# Substitutions in a minibinder directed at a Corynebacterium GyrI-like protein

The target, a GyrI-like domain-containing protein from Corynebacterium, has the sequence: AKSAAVHQELANLDRLRAYLKGHPEMSEVKIETLPSLKLATVRRVIDSYDAEGELWNELMDLLRHSDAVLPASGLSGATFHDSDYRDSGVDIEVWVEVTESFEPPQGLGFSEQPECEIVSATLRGDYSQVPAVTQEIGKFIAERNVETGPMFNIYHVGPAQNPDPTSWVTQLCFPLRASQ

The starting design, a 72-residue minibinder, has the sequence: SKEKEKLVKKFQKFQAKFYKKMDKKKAQVEKVEKNNGDSDEGKQKIYELYFLMLPNGGEYQAFFRKLLKALM

Here is the predicted structure of the unmutated complex.
Amino acid sequence: AKSAAVHQELANLDRLRAYLKGHPEMSEVKIETLPSLKLATVRRVIDSYDAEGELWNELMDLLRHSDAVLPASGLSGATFHDSDYRDSGVDIEVWVEVTESFEPPQGLGFSEQPECEIVSATLRGDYSQVPAVTQEIGKFIAERNVETGPMFNIYHVGPAQNPDPTSWVTQLCFPLRASQ
Amino acid sequence: SKEKEKLVKKFQKFQAKFYKKMDKKKAQVEKVEKNNGDSDEGKQKIYELYFLMLPNGGEYQAFFRKLLKALM
């Protein structure tokens, strides 16, 4: 009964606006295992989501002054640590994969993210497609009645790799709560 | 379910603002490309604008997650 009500409300949202004129360019939603990662990080409570770019600039600058060694095709991403939407004071962590631990300069962090299971889908193209992809992930989560932790995005191909938005590849990830 | 309807309407307004914000950023890139796209200053500005677009998805996802949790 509650699951059916959730599906109905999500279906109602689909009628609100399709920013795309058709289906988003996305993979199917699936559960998969993300292997463990070693990360160089910048994590800060910032005024709003719009300020995330400042964290990326800081991360890149600090990496240049560090011993960190990045793999040739390593991952990078952003983790949204708040359990809920916040109007201000957003806890965001931006990160890149590194090959091994290192001695970070002040301001830069090193952490290890353990292997985890994620609900995810991969979006191809610009970020205007994020609403539709997010809604599909939400339907999957509701249908299977799974609980998830703090979401993160993996930017397989972003502006740093290719300025052409049609070439971007972004994986939207919702980690499953441990011990499901 | 008045609280759920209220949250849905709040999300609809947020979604409209999200799309408007994305359109504004796309327009800024197009303007720089047209006016200064071949110069070093223009290329750096275009890179900065694209870089600033990278995080927008997280805000939408966070609000949507709030809605999903309330509905489940």

The site spans helices, strands and loops of the target. Its helices present V6, L10 and L13, a stretch from Y127 to A142, and Y49 with its acidic neighbours D50 and E52. Strands contribute N153, Y155, L172 and F174, while loops supply S83, Y85 and P159. The binder meets this surface mainly through its second helix, with support from the first.

All structures and binding effects described here are computed, and none is a laboratory measurement. Each variant is made from, and compared with, the best design so far, called the incumbent. Substitutions always refer to binder positions.

## 1. D23K

The predicted binding call for D23K is a loss. In the binder's first helix, D23 only grazes target Y19, and the lysine finds no lasting partner. Binder K26 now lies near target K21, and binder R65 near target R177. These like-charge pairings suggest an electrostatic penalty, and the starting design remains the incumbent.

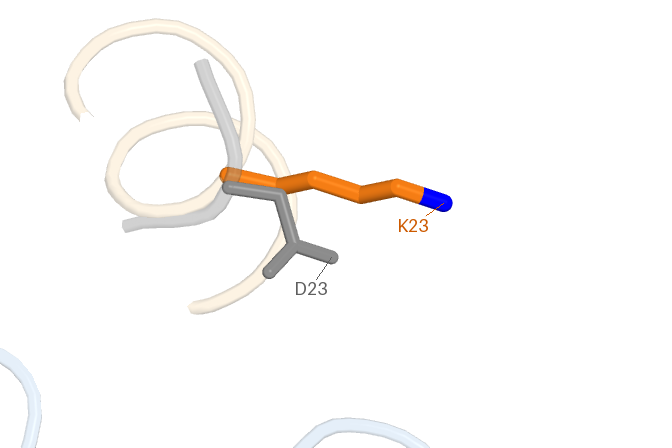
D23K is shown with the old binder laid onto the new pose, the old side chain gray and the new one orange; target residues, otherwise blue, are too distant to be drawn. The close-ups each come from a single predicted structure, whose polar contacts are dashed; a bond that most other predictions lack is treated as absent in the text.

## 2. L67R

L67R is a large loss for predicted binding. Binder L67, in the second helix, makes only marginal contact with target L13, and the arginine variant cannot be placed on the target with confidence. There are thus no reliable new contacts to interpret, although a long, charged side chain may be hard to accommodate beside a hydrophobic surface.

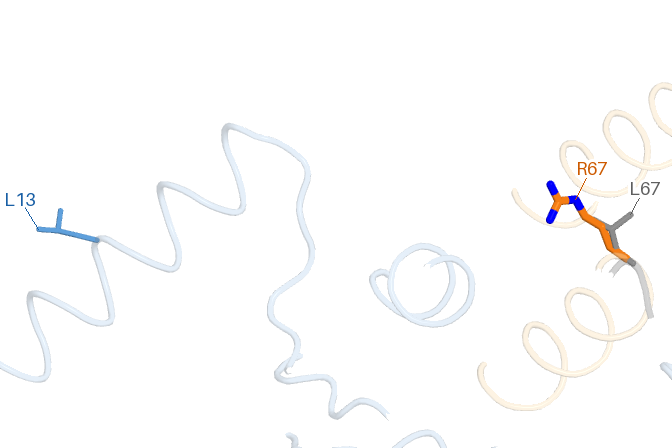
L67R is shown beside target L13.

## 3. Y60L

With the incumbent as the baseline, Y60L lowers modelled affinity. Binder Y60, in the second helix, rests against target P131 and T134 and forms a hydrogen bond with Q135. Leucine, shorter and without a hydroxyl, retains only P131. New contacts from binder F11 to target Q135 and from binder F18 to target Y127 apparently do not compensate.

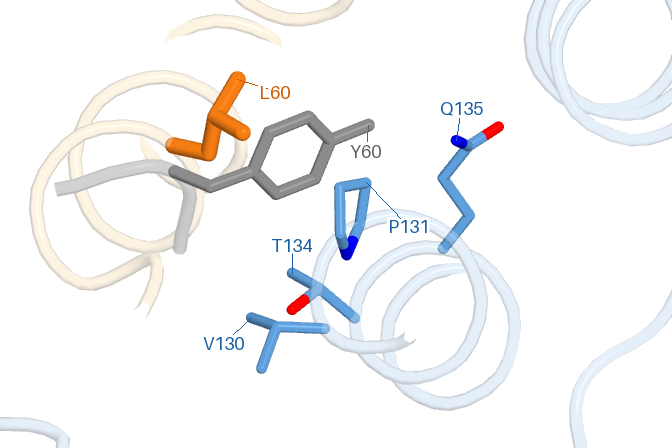
Y60L is shown with target V130, P131, T134 and Q135.

## 4. M72I

The M72I variant is predicted to bind less strongly than the incumbent. The binder's terminal methionine lies among target V6, I141, A142 and N145, whereas isoleucine reaches only A142. A flexible, unbranched side chain probably spans this patch better than a shorter, branched one.

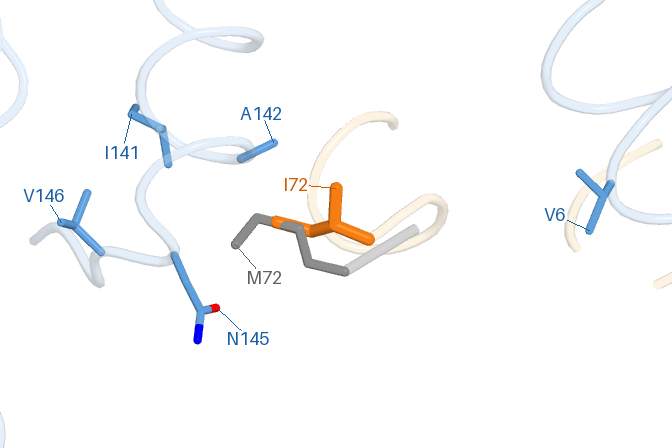
M72I is shown with target V6, I141, A142, N145 and V146.

## 5. A27K

Bearing A27K, the binder is expected to bind with about the same strength. Neither alanine nor lysine engages the target steadily from this first-helix position, which may explain the tolerance. Binder R65 approaches target R177 and loses its hydrogen bond to the S83 backbone, without evident cost. The substitution is not retained.

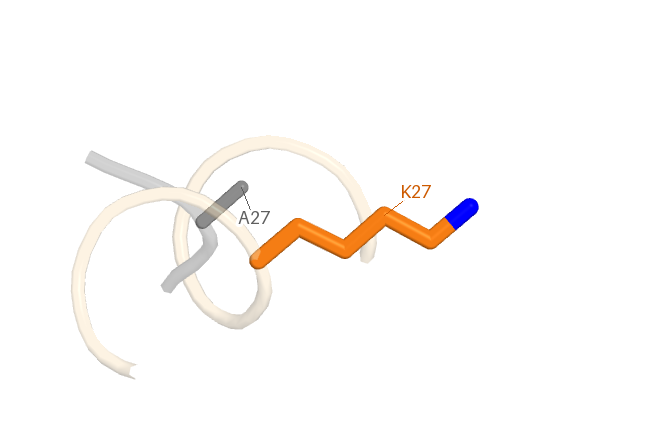
A27K is shown with no target residue near enough to be drawn.

## 6. F51M

Consider F51M. Relative to the incumbent, predicted affinity is greatly raised. In the binder's second helix, phenylalanine scarcely reaches target P159, while methionine settles against it, plausibly because a flexible chain can adapt where a rigid ring cannot.

The first helix also gains contacts: binder F18 meets target S128, binder Y19 meets target K21, and binder D23 forms a salt bridge with that same lysine. The improvement comes despite binder R65 losing its contacts with target S83 and F174. This variant becomes the incumbent.

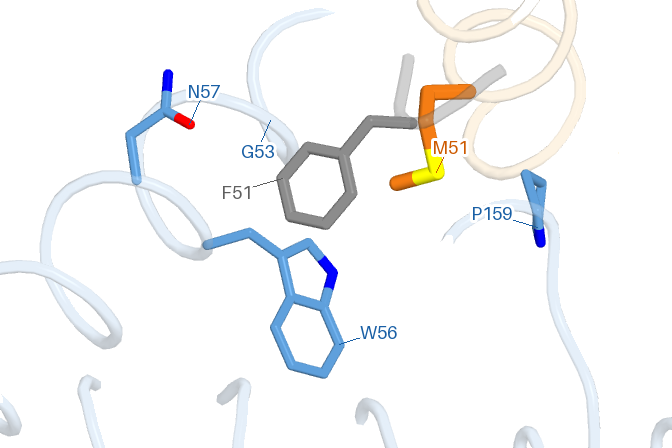
F51M is shown with target G53, W56, N57 and P159.

## 7. L71F

The computed binding call for L71F is essentially no change. Near the end of the second helix, binder L71 lies against target V6 and E9, whereas phenylalanine holds no persistent contact. Binder Q12 also parts from target L13. The contacts do not explain why these losses cost so little, and leucine stays.

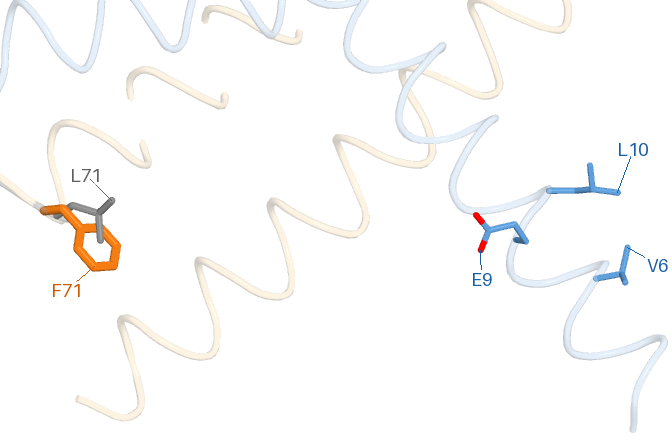
L71F is shown with target V6, E9 and L10.

## 8. M53Y

M53Y is a large loss for modelled binding. Binder M53, in the second helix, contacts target Y127, but the tyrosine replacing it has no stable partner. Binder F18 also loses target S128, although binder K21 gains a salt bridge with target D50. The bulky ring may disturb how the binder sits against the helix bearing Y127 and S128.

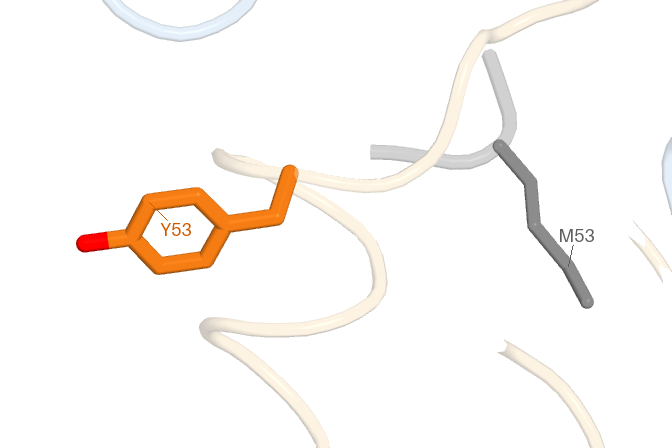
M53Y is shown with the old binder laid onto the new pose and no target residue close enough to be drawn.

## 9. Y60L on the F51M background

Against an incumbent that now carries F51M, Y60L again lowers predicted affinity. Leucine keeps target P131 but gives up T134 and the hydrogen bond to Q135. Binder M53, Q61 and L71 also lose contact with target Y127, T134 and E9, respectively. The agreement between backgrounds supports a preference for the reach and polar tip of tyrosine, without separating the two.

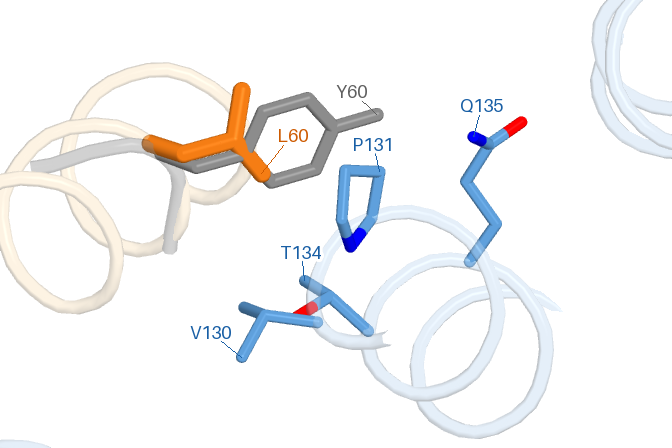
Y60L is shown among target V130, P131, T134 and Q135.

## 10. N56S

Assessed for binding, the N56S variant is predicted to be stronger than the incumbent. Both asparagine and serine merely brush target D50 from the second helix, so the direct contact does not explain the gain. Elsewhere, binder F14 meets target Y85 and binder K21 forms a salt bridge with target D50, while binder M53 leaves target Y127. The smaller residue may permit a favourable adjustment of the pose. The incumbent is now F51M/N56S.

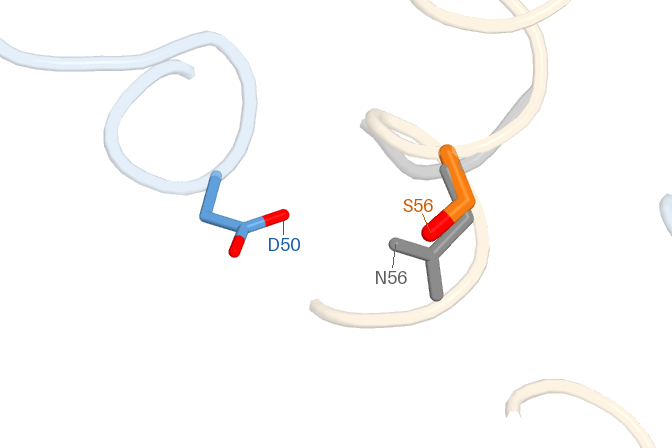
N56S is shown beside target D50.

## 11. E59F

Bearing E59F, the binder is predicted to bind much less strongly. Binder E59, in the second helix, lies against target Y49 and Y85 and forms a hydrogen bond with Y85, although its charge is close to that of target D50. Phenylalanine keeps both aromatic neighbours and removes the like-charge pairing, but it forms no hydrogen bond, and binder Q61 loses target T134. A bulky, wholly nonpolar ring may suit this partly polar setting poorly.

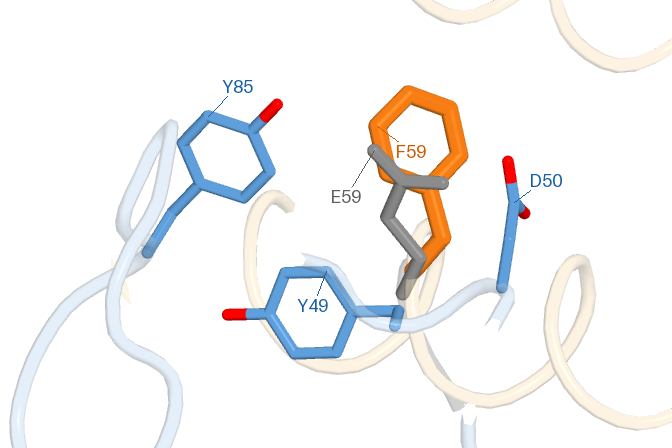
E59F is shown with target Y49, D50 and Y85.

## 12. R65L

Consider R65L. Modelled affinity is neither appreciably raised nor lowered. In the incumbent, R65 extends from the second helix to form a hydrogen bond with the backbone of target G149, while leucine only skims target S83 and F174. A new backbone hydrogen bond between binder A62 and target Y85, together with contact between binder K66 and target D84, may offset the loss. Arginine is kept.

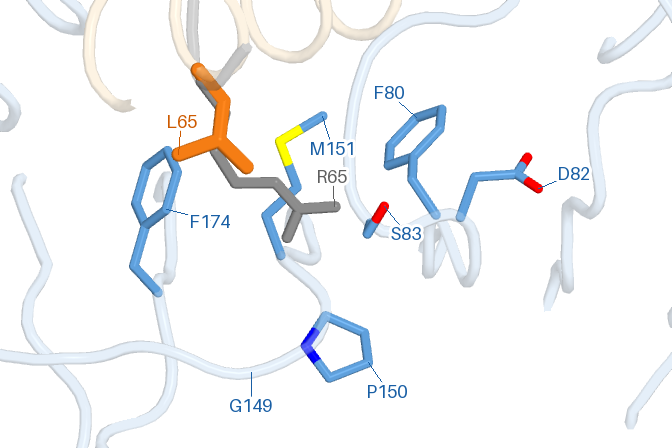
R65L is shown with target F80, D82, S83, G149, P150, M151 and F174.

## 13. P55A

The predicted binding call for P55A is a gain. Binder P55 sits against target D50 and E52, whereas alanine only lightly touches these and Y49. Binder M22, M51 and L52 gain contact with target Y127, W56 and D50, respectively, while binder F11, F14 and K21 lose their interactions with target L13, Y85 and D50.

Proline lacks the amide hydrogen used in helical hydrogen bonding, so alanine may relax the second helix and seat its neighbours better. F51M/N56S/P55A becomes the incumbent.

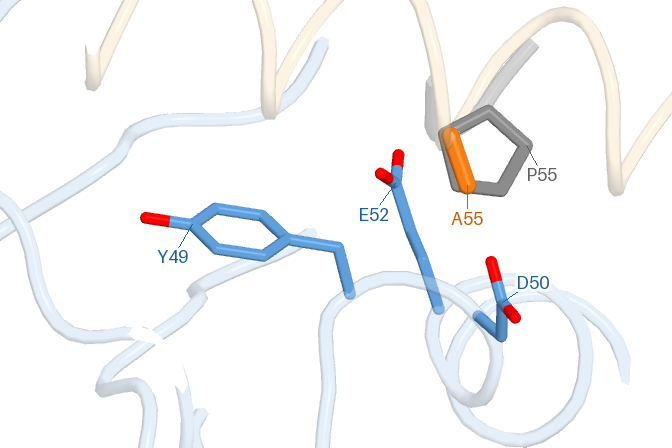
P55A is shown with target Y49, D50 and E52.

## 14. E59H

E59H is binding-neutral in the prediction. Histidine reproduces the glutamate's packing with target Y49 and Y85 and its hydrogen bond to Y85. Binder F11 and A62 gain contact with target L13 and Y85, respectively, without clear benefit. A ring with polar atoms thus appears acceptable here, but the incumbent stands.

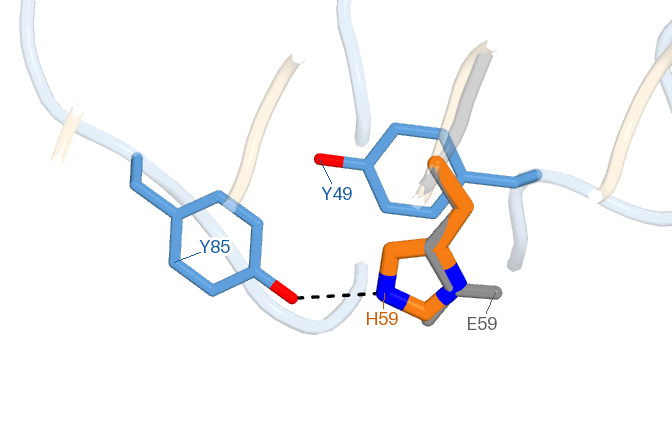
E59H is shown with target Y49 and Y85.

## 15. F63M

With the incumbent as the reference, F63M keeps computed affinity near baseline. Either side chain rests against target Y85 from the second helix, suggesting that hydrophobic contact suffices without an aromatic ring. Small exchanges occur elsewhere, including binder A55 meeting target D50 and binder R65 leaving target F174. Phenylalanine is retained.

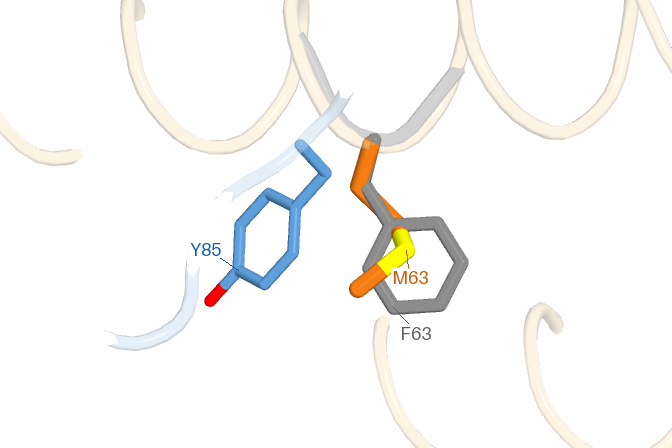
F63M is shown beside target Y85.

## 16. E59K

The E59K variant is expected to bind about as strongly as the incumbent, and it is not carried forward. Lysine maintains contact with target Y49 and Y85 but lacks the hydrogen bond, and binder A55 replaces L52 against target D50. Neither negative charge nor that bond therefore seems essential. Polarity is what glutamate, histidine and lysine share and phenylalanine lacks, although the phenylalanine result comes from a background that still contains P55.

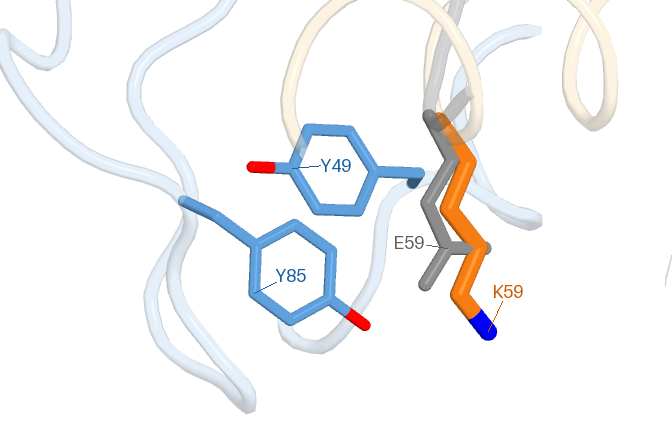
E59K is shown with target Y49 and Y85.

## The resulting design and the preferences of the site

The best design is F51M/N56S/P55A, with the sequence: SKEKEKLVKKFQKFQAKFYKKMDKKKAQVEKVEKNNGDSDEGKQKIYELYMLMLASGGEYQAFFRKLLKALM

Its predicted binding is far better than that of the starting design, and its interface is modelled with confidence.

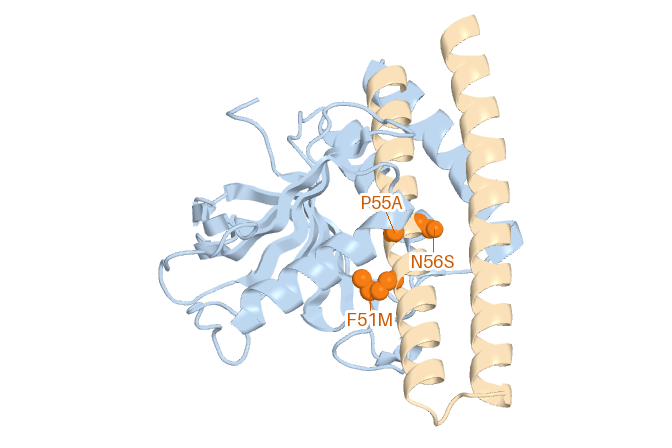
The whole final complex is shown with the target pale blue, the binder pale orange and the side chains of F51M/N56S/P55A as orange spheres.

The predictions favour an interface carried by the binder's second helix. At its centre, binder Y60 contacts target P131 and T134 and bonds to Q135, binder Q61 bonds to target N153, and binder F64 lies against target L10, T134, Q135 and G138. Binder Y47 and Y50 cover the target's P159 loop, while F18, Y19 and M22 add packing from the first helix. Of these binder positions only Y60 is varied, so the roles of the others rest on modelled contacts alone.

The favoured side chains are a flexible methionine at binder position 51, against target W56 and P159, the small residues alanine and serine at 55 and 56, tyrosine at 60 and a long hydrophobic chain at 72. Position 59 accepts polar residues of either charge that can lie against target Y49 and Y85, and positions 27, 63, 65 and 71 tolerate the alternatives examined without benefit. The predictions disfavour lysine at 23, leucine at 60 and isoleucine at 72, and weigh most heavily against tyrosine at 53, phenylalanine at 59 and arginine at 67.